# Reshaping a minibinder against a MazG-like protein

The starting design is a 78-residue minibinder that lays two helices against a helical stretch of its target, an NTP pyrophosphohydrolase MazG-like domain-containing protein from Marinobacter sp.

Target sequence: MSWRWNVKSYDERDEIGYLDDNSGYHWHGGKWNYRRVELWAKERGLLGESAVEYYRDTKAQTLKLMEEVGELAHAVAYRDEQGLKDSIGDCAVVLIILAAQNGMKFEDCLNYAWDEIKNRQGKLEDGLFKKD

Starting design: MTDDEIIERIRENARAASRRARRIIRDGDASEERVDRALSLAIRANIVYVIAVLTKGGPDMEAYLREARELREELERV

Co-folded model of the target and the binder:
Amino acid sequence: MSWRWNVKSYDERDEIGYLDDNSGYHWHGGKWNYRRVELWAKERGLLGESAVEYYRDTKAQTLKLMEEVGELAHAVAYRDEQGLKDSIGDCAVVLIILAAQNGMKFEDCLNYAWDEIKNRQGKLEDGLFKKD
Amino acid sequence: MTDDEIIERIRENARAASRRARRIIRDGDASEERVDRALSLAIRANIVYVIAVLTKGGPDMEAYLREARELREELERV
């Protein structure tokens, strides 16, 4: 599979949602929300076309993630429920764009991580999950 | 200065560092060394912000503010 965005990835968009004249892409459950962000980023030129743009975009997006972690930390420390919701969403948006900049679909990254953990055994100790 | 005021100042410095670093990173004429330096300084400033926020009320709040300022100022010279 290609590491870069291509037309086949675009066709996969249609399998998980549809376009609506008034609101744009209409998702089928939570899954196509990731595709909505990818399409939004593509339309705004956030997905570079050259090796230099690719590298610079990835670095900039990684920095953006660090900024959002700061806001997430602030929401946690101040017990700001709305800020926490916003920050979790913002982090996810950054990660979705970062994956797309590297030719990956966000759900593939999630499935890869899920396959790693889904059969992992362990228990919660001292507020941390500890694997066997 | 209160811990909340210190945190807001750190946040401002981290945001300023991030804005300048992003401009350098996206400058097609910037060398990779300059880009990496800018990225390093901005990431460090944001890490200081995270630490200061999550350890609010500890003994190092003024030191964190000083560090965030120094990182932002160094980045302005990049």

On binder helix 1, D4 hydrogen-bonds to target Y78, R11 and R15 form salt bridges with target E71, and R22 pairs with target E67. The backbone of the following loop hydrogen-bonds to target R56. Helix 2 opens with E32 and D36 near target R56 and K59, then runs mostly nonpolar side chains along the target from L63 to H74.

Structures and outcomes here are computed, not measured: shifts in binding reflect how a structure prediction model rates each variant's interface. Each round alters the incumbent, the best design so far, and every change is to a binder residue.

## 1. What does L39K do in helix 2?

It ranks far worse and is dropped. The binder's leucine rests against target K59, whereas the lysine variant cannot be placed on the target with confidence. A likely reason is that leucine suits the hydrocarbon stem of K59, while another lysine brings a repelling charge.

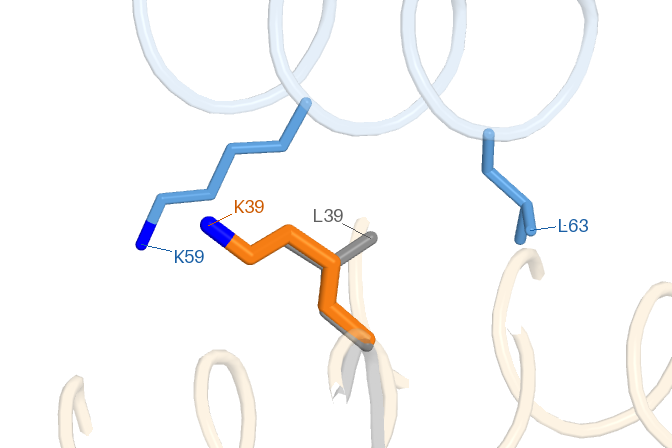
L39K beside target K59 and L63, with the old side chain in gray, the new one in orange and target residues in blue. In every panel, a dashed line is a polar contact in that particular model; some don't hold up in repeat predictions, and the text doesn't count them.

## 2. How does A42V fare?

The modelled interaction gets much weaker, so alanine stays. Binder A42, in helix 2, sits against target L63, and with valine no reliable binding arrangement emerges. The space probably fits a methyl group but not a branched side chain.

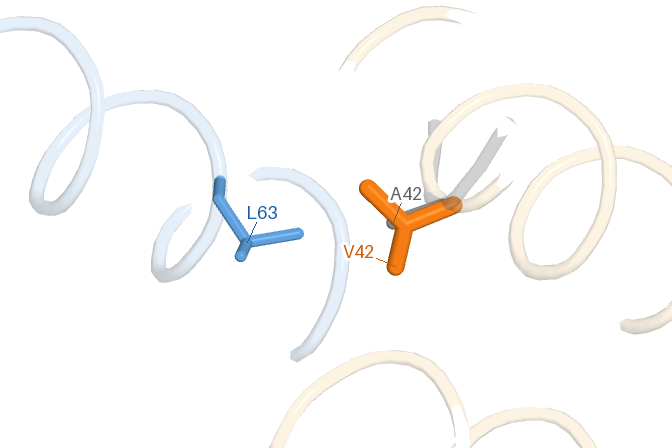
A42V next to target L63.

## 3. What comes of N46H?

The design ranks about the same, and the incumbent stands. In the middle of helix 2, histidine lies against target M66 and E67 just as asparagine does. Binder S18 also gains contact with target L63 and a hydrogen bond to E67, without evident benefit.

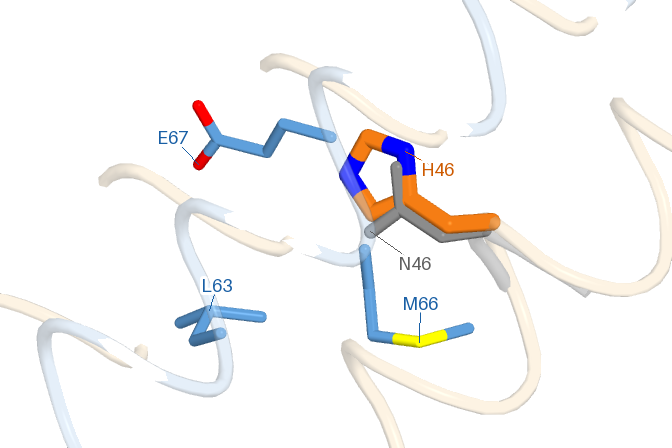
N46H with target L63, M66 and E67.

## 4. What is the effect of S31K?

Predicted affinity is essentially unchanged, and serine is retained. Either side chain at this loop position only grazes target R56, which may be why an added positive charge is tolerated.

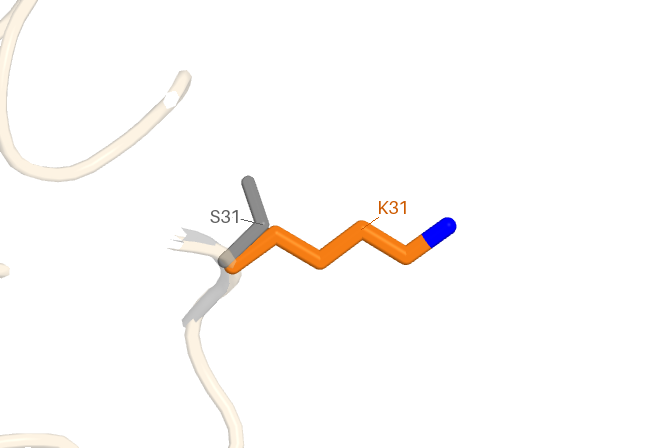
S31K, with no target residue near enough to be drawn.

## 5. How do A21G and L39M fare together?

The pair is expected to reduce affinity and is set aside. Position 21 in helix 1 hardly reaches target L63 before or after. Binder M39 keeps the contact with target K59 and extends to T62, but binder N46 loses its contact with target E67. Glycine may loosen the helix, or methionine may fit less neatly; their effects cannot be separated.

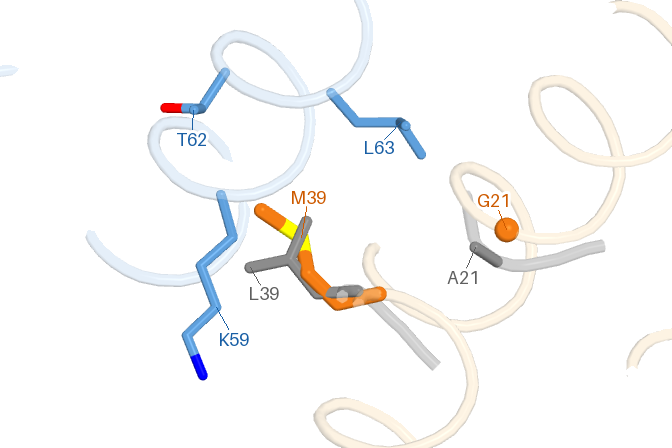
L39M and A21G with target K59, T62 and L63.

## 6. What about A21S with E32L?

This variant ranks worse and is not kept. Binder A21 makes only glancing contact with target L63, while E32 forms salt bridges with target R56 and K59. Leucine cannot supply that charge, a plausible cause of the decline. Serine could contribute too, and the new complex is too uncertain for its contacts to be read.

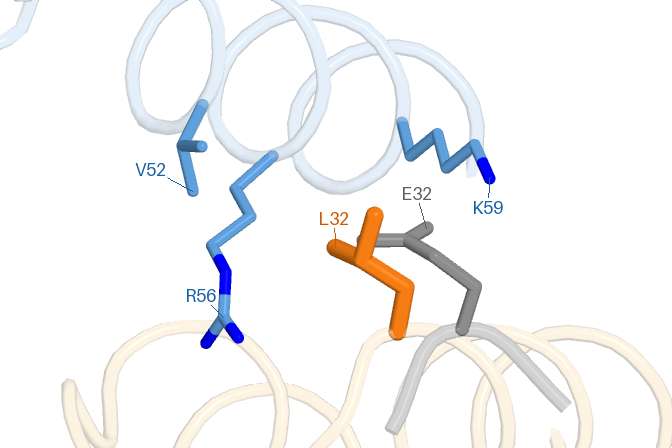
E32L with target V52, R56 and K59.

## 7. What happens with I24V and V35I?

The modelled interaction gets weaker, and neither change is adopted. In helix 1, position 24 gives up a faint contact with target R56, while I35 in helix 2 leans on that arginine as valine does. Target R56 also loses its hydrogen bond to the backbone of binder I25 and its salt bridge with binder E32. Small differences in shape seem able to unsettle this polar network.

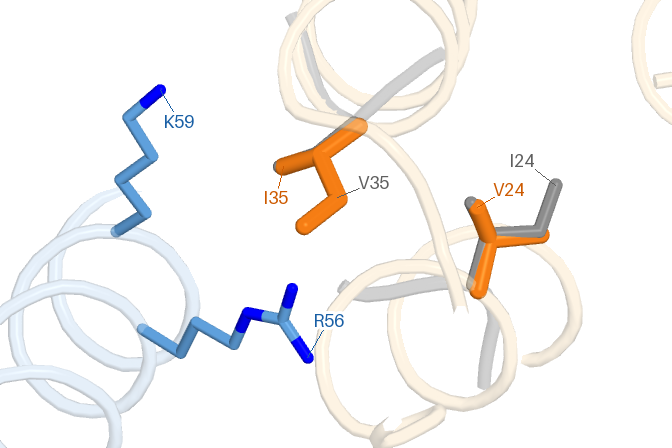
V35I and I24V near target R56 and K59.

## 8. How does R26Y fare?

It ranks better and becomes the incumbent. At the end of helix 1, arginine scarcely reaches target A60. Tyrosine settles against that alanine and hydrogen-bonds to target D57. A ring tipped with a hydroxyl appears well matched to a small nonpolar patch beside a carboxylate.

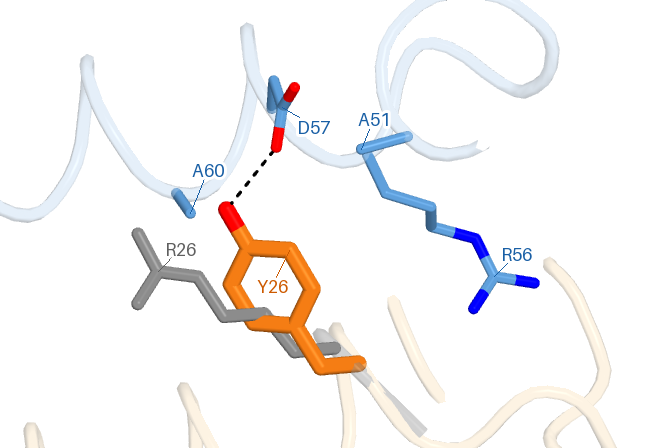
R26Y among target A51, R56, D57 and A60.

## 9. What does V50N do?

It is expected to reduce affinity, so valine remains. Late in helix 2, binder V50 touches target V69 and A73, but asparagine holds on to V69 alone. The amide probably pays a price for shedding water at a nonpolar surface that offers it no hydrogen bond.

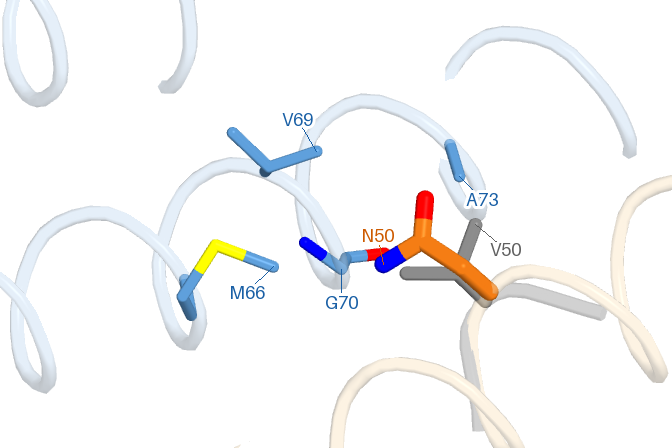
V50N facing target M66, V69, G70 and A73.

## 10. What comes of R22Y?

The modelled interaction gets stronger, and Y22 joins Y26 in the incumbent. The helix 1 arginine forms a salt bridge with target E67. Tyrosine instead lies across target A60, L63 and E67, hydrogen-bonding to E67 and to the backbone of target K64. Broader packing that still satisfies polar groups seems to outweigh the lost charge pair.

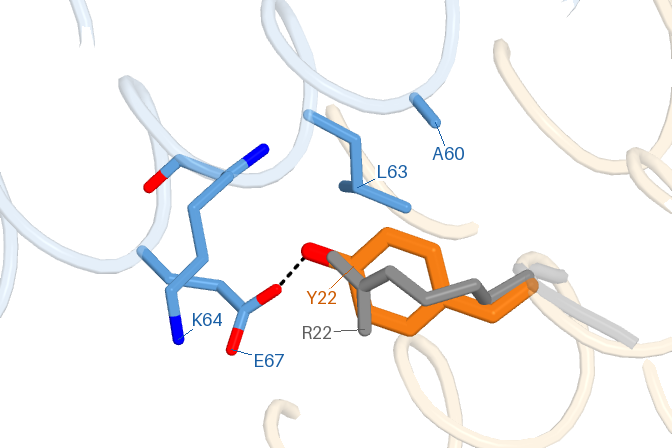
R22Y with target A60, L63, K64 and E67.

## 11. What is the effect of Y26R with K56I?

The ranking hardly moves, and the incumbent is unchanged. Restoring arginine removes the hydrogen bond to target D57 and most of the contact with target A60. Binder position 56, in the loop after helix 2, only brushes target Y78 as either lysine or isoleucine. Given round 8, the contacts do not explain the even result; I56 may compensate, or Y22 may make Y26 less important.

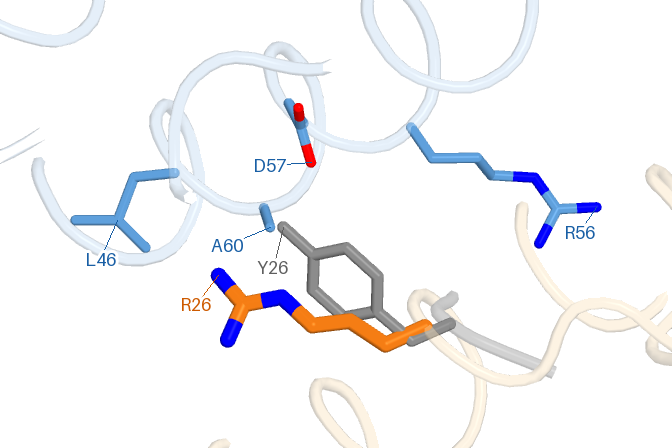
Y26R with target L46, R56, D57 and A60.

## 12. How do E32K and L39K fare together?

They rank far worse and are discarded. Binder position 32 trades its salt bridges with target R56 and K59 for packing and a backbone hydrogen bond with target Y55. Binder K39 still touches target K59, but now puts like charges close together.

Nearby, binder V35 shifts from target R56 to Y55, binder D36 hydrogen-bonds to that tyrosine, and binder I43 reaches target L63. These additions apparently cannot make up for facing a positive patch with positive side chains.

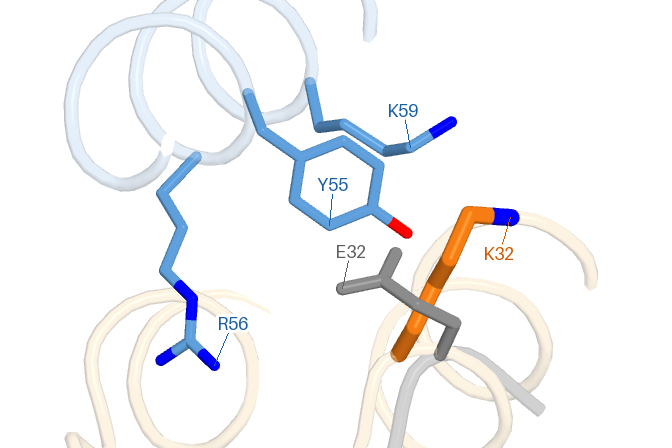
E32K near target Y55, R56 and K59.

## 13. What about Y26L with D36L?

This pair is expected to reduce affinity greatly, and the incumbent holds. Binder L26 still covers target A60 but cannot hydrogen-bond to D57. Binder L36 loses the salt bridge with target K59, merely skimming it and Y55. Binder E32 also leaves target R56 and K59 to contact and hydrogen-bond with Y55. The loss of charge pairing is a likely cause, though neither change is tested alone.

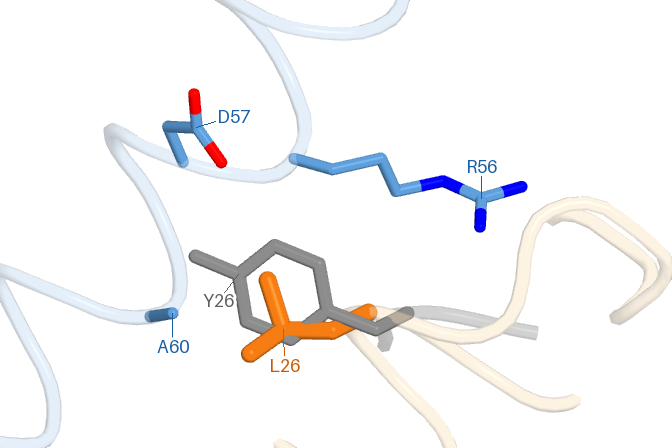
Y26L beside target R56, D57 and A60.

## 14. What happens with R11K and D36S?

The modelled interaction gets far weaker, so both are dropped. In helix 1, K11 preserves the salt bridge with target E71, whereas binder S36 loses the one with target K59. Further along helix 2, N46 comes away from target M66 and E67, and Y49 from target H74. Suspicion falls mainly on D36S, but R11K may share responsibility.

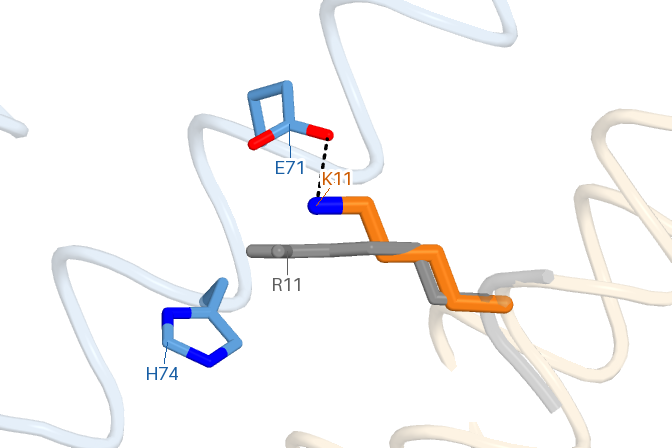
R11K with target E71 and H74.

## 15. What does E32A do?

It ranks worse, and glutamate stays. Alanine makes no lasting contact with the target, so the salt bridges from this position to target R56 and K59 disappear. As a lone change, it supports the inference from rounds 6 and 12 that an acidic side chain is valuable here.

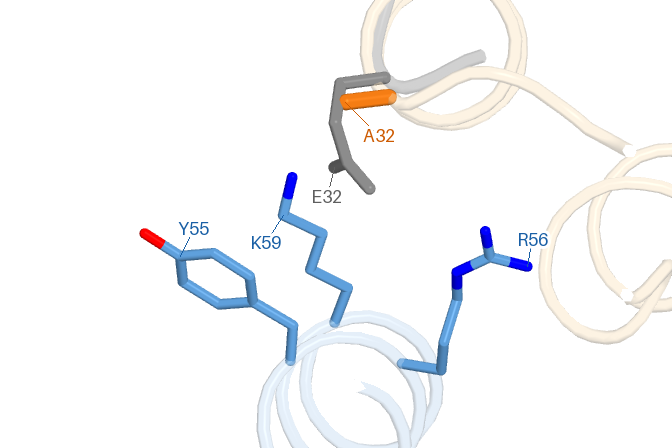
E32A with target Y55, R56 and K59.

## 16. How does D36Y fare?

The change is expected to reduce affinity sharply and is rejected. Aspartate pairs with target K59, while the tyrosine variant yields no trustworthy placement. Leucine, serine and tyrosine at this position all accompany large declines despite their different sizes, which suggests that the missing negative charge is the common problem.

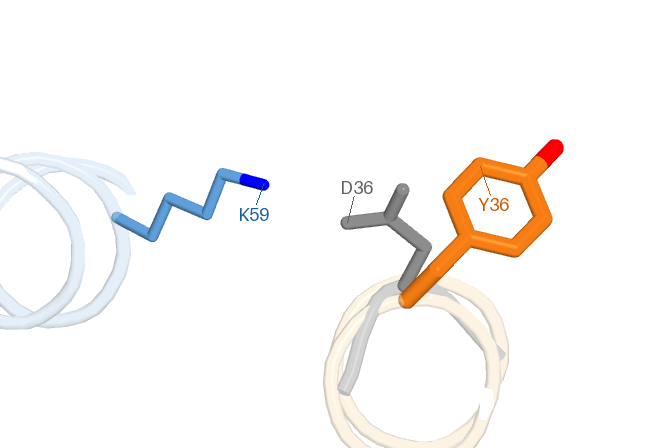
D36Y next to target K59.

## 17. What comes of L54P with K56I?

The pair ranks better and is carried into the incumbent. In the loop after helix 2, proline gives up the leucine's contact with target A73, while I56 rests against target Y78, which the lysine only grazes. Binder R15 gains packing with target E67 and a hydrogen bond to its backbone, and binder I43 reaches target L63.

Since I56 hardly meets Y78 in round 11, proline may reshape the loop and bring isoleucine onto the ring. Neither change is isolated, so the credit belongs to the pair.

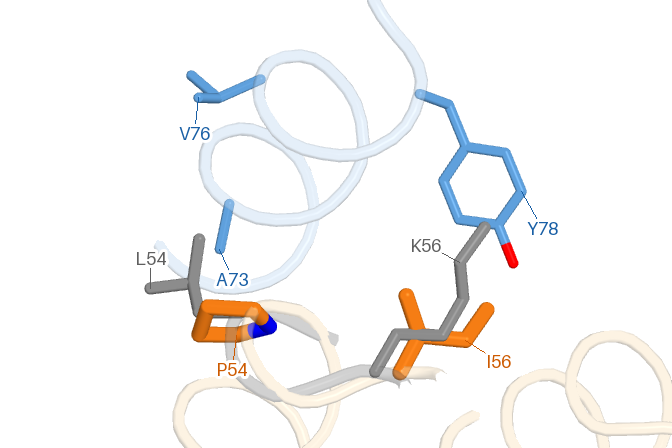
L54P and K56I with target A73, V76 and Y78.

## Which design ranks best overall?

The best design carries R22Y, R26Y, L54P and K56I. It ranks far better than the start, and its interface is predicted with confidence.

Final design: MTDDEIIERIRENARAASRRAYRIIYDGDASEERVDRALSLAIRANIVYVIAVPTIGGPDMEAYLREARELREELERV

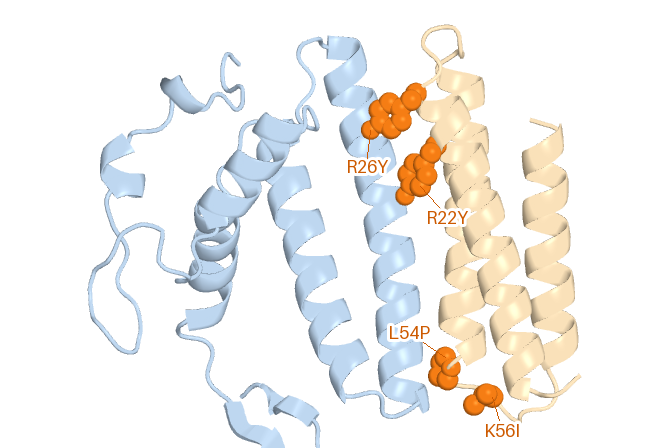
The whole final complex, with the target in pale blue, the binder in pale orange and side chains that differ from the start as orange spheres.

## What does this target want from a binder?

The predictions favor acidic side chains at binder positions 32 and 36, facing the positive patch of target R56 and K59, with the neighboring binder backbone hydrogen-bonded to R56. Along helix 2, they favor nonpolar residues of fitting size: leucine at 39 against target K59, alanine at 42 against target L63, and valine at 50 against target V69.

On helix 1, tyrosine is preferred at 22, where it combines packing with hydrogen bonds, and at 26, although that advantage is less clear once Y22 is present. Binder R11 and R15 pair with target E71 in both the starting and final designs, but neither is tested alone. After helix 2, the predictions favor proline at 54 together with isoleucine at 56, which meets target Y78.

They weigh against removing either acid, placing a positive charge at 39, enlarging 42 to valine, making 50 polar, or disturbing the fit around target R56.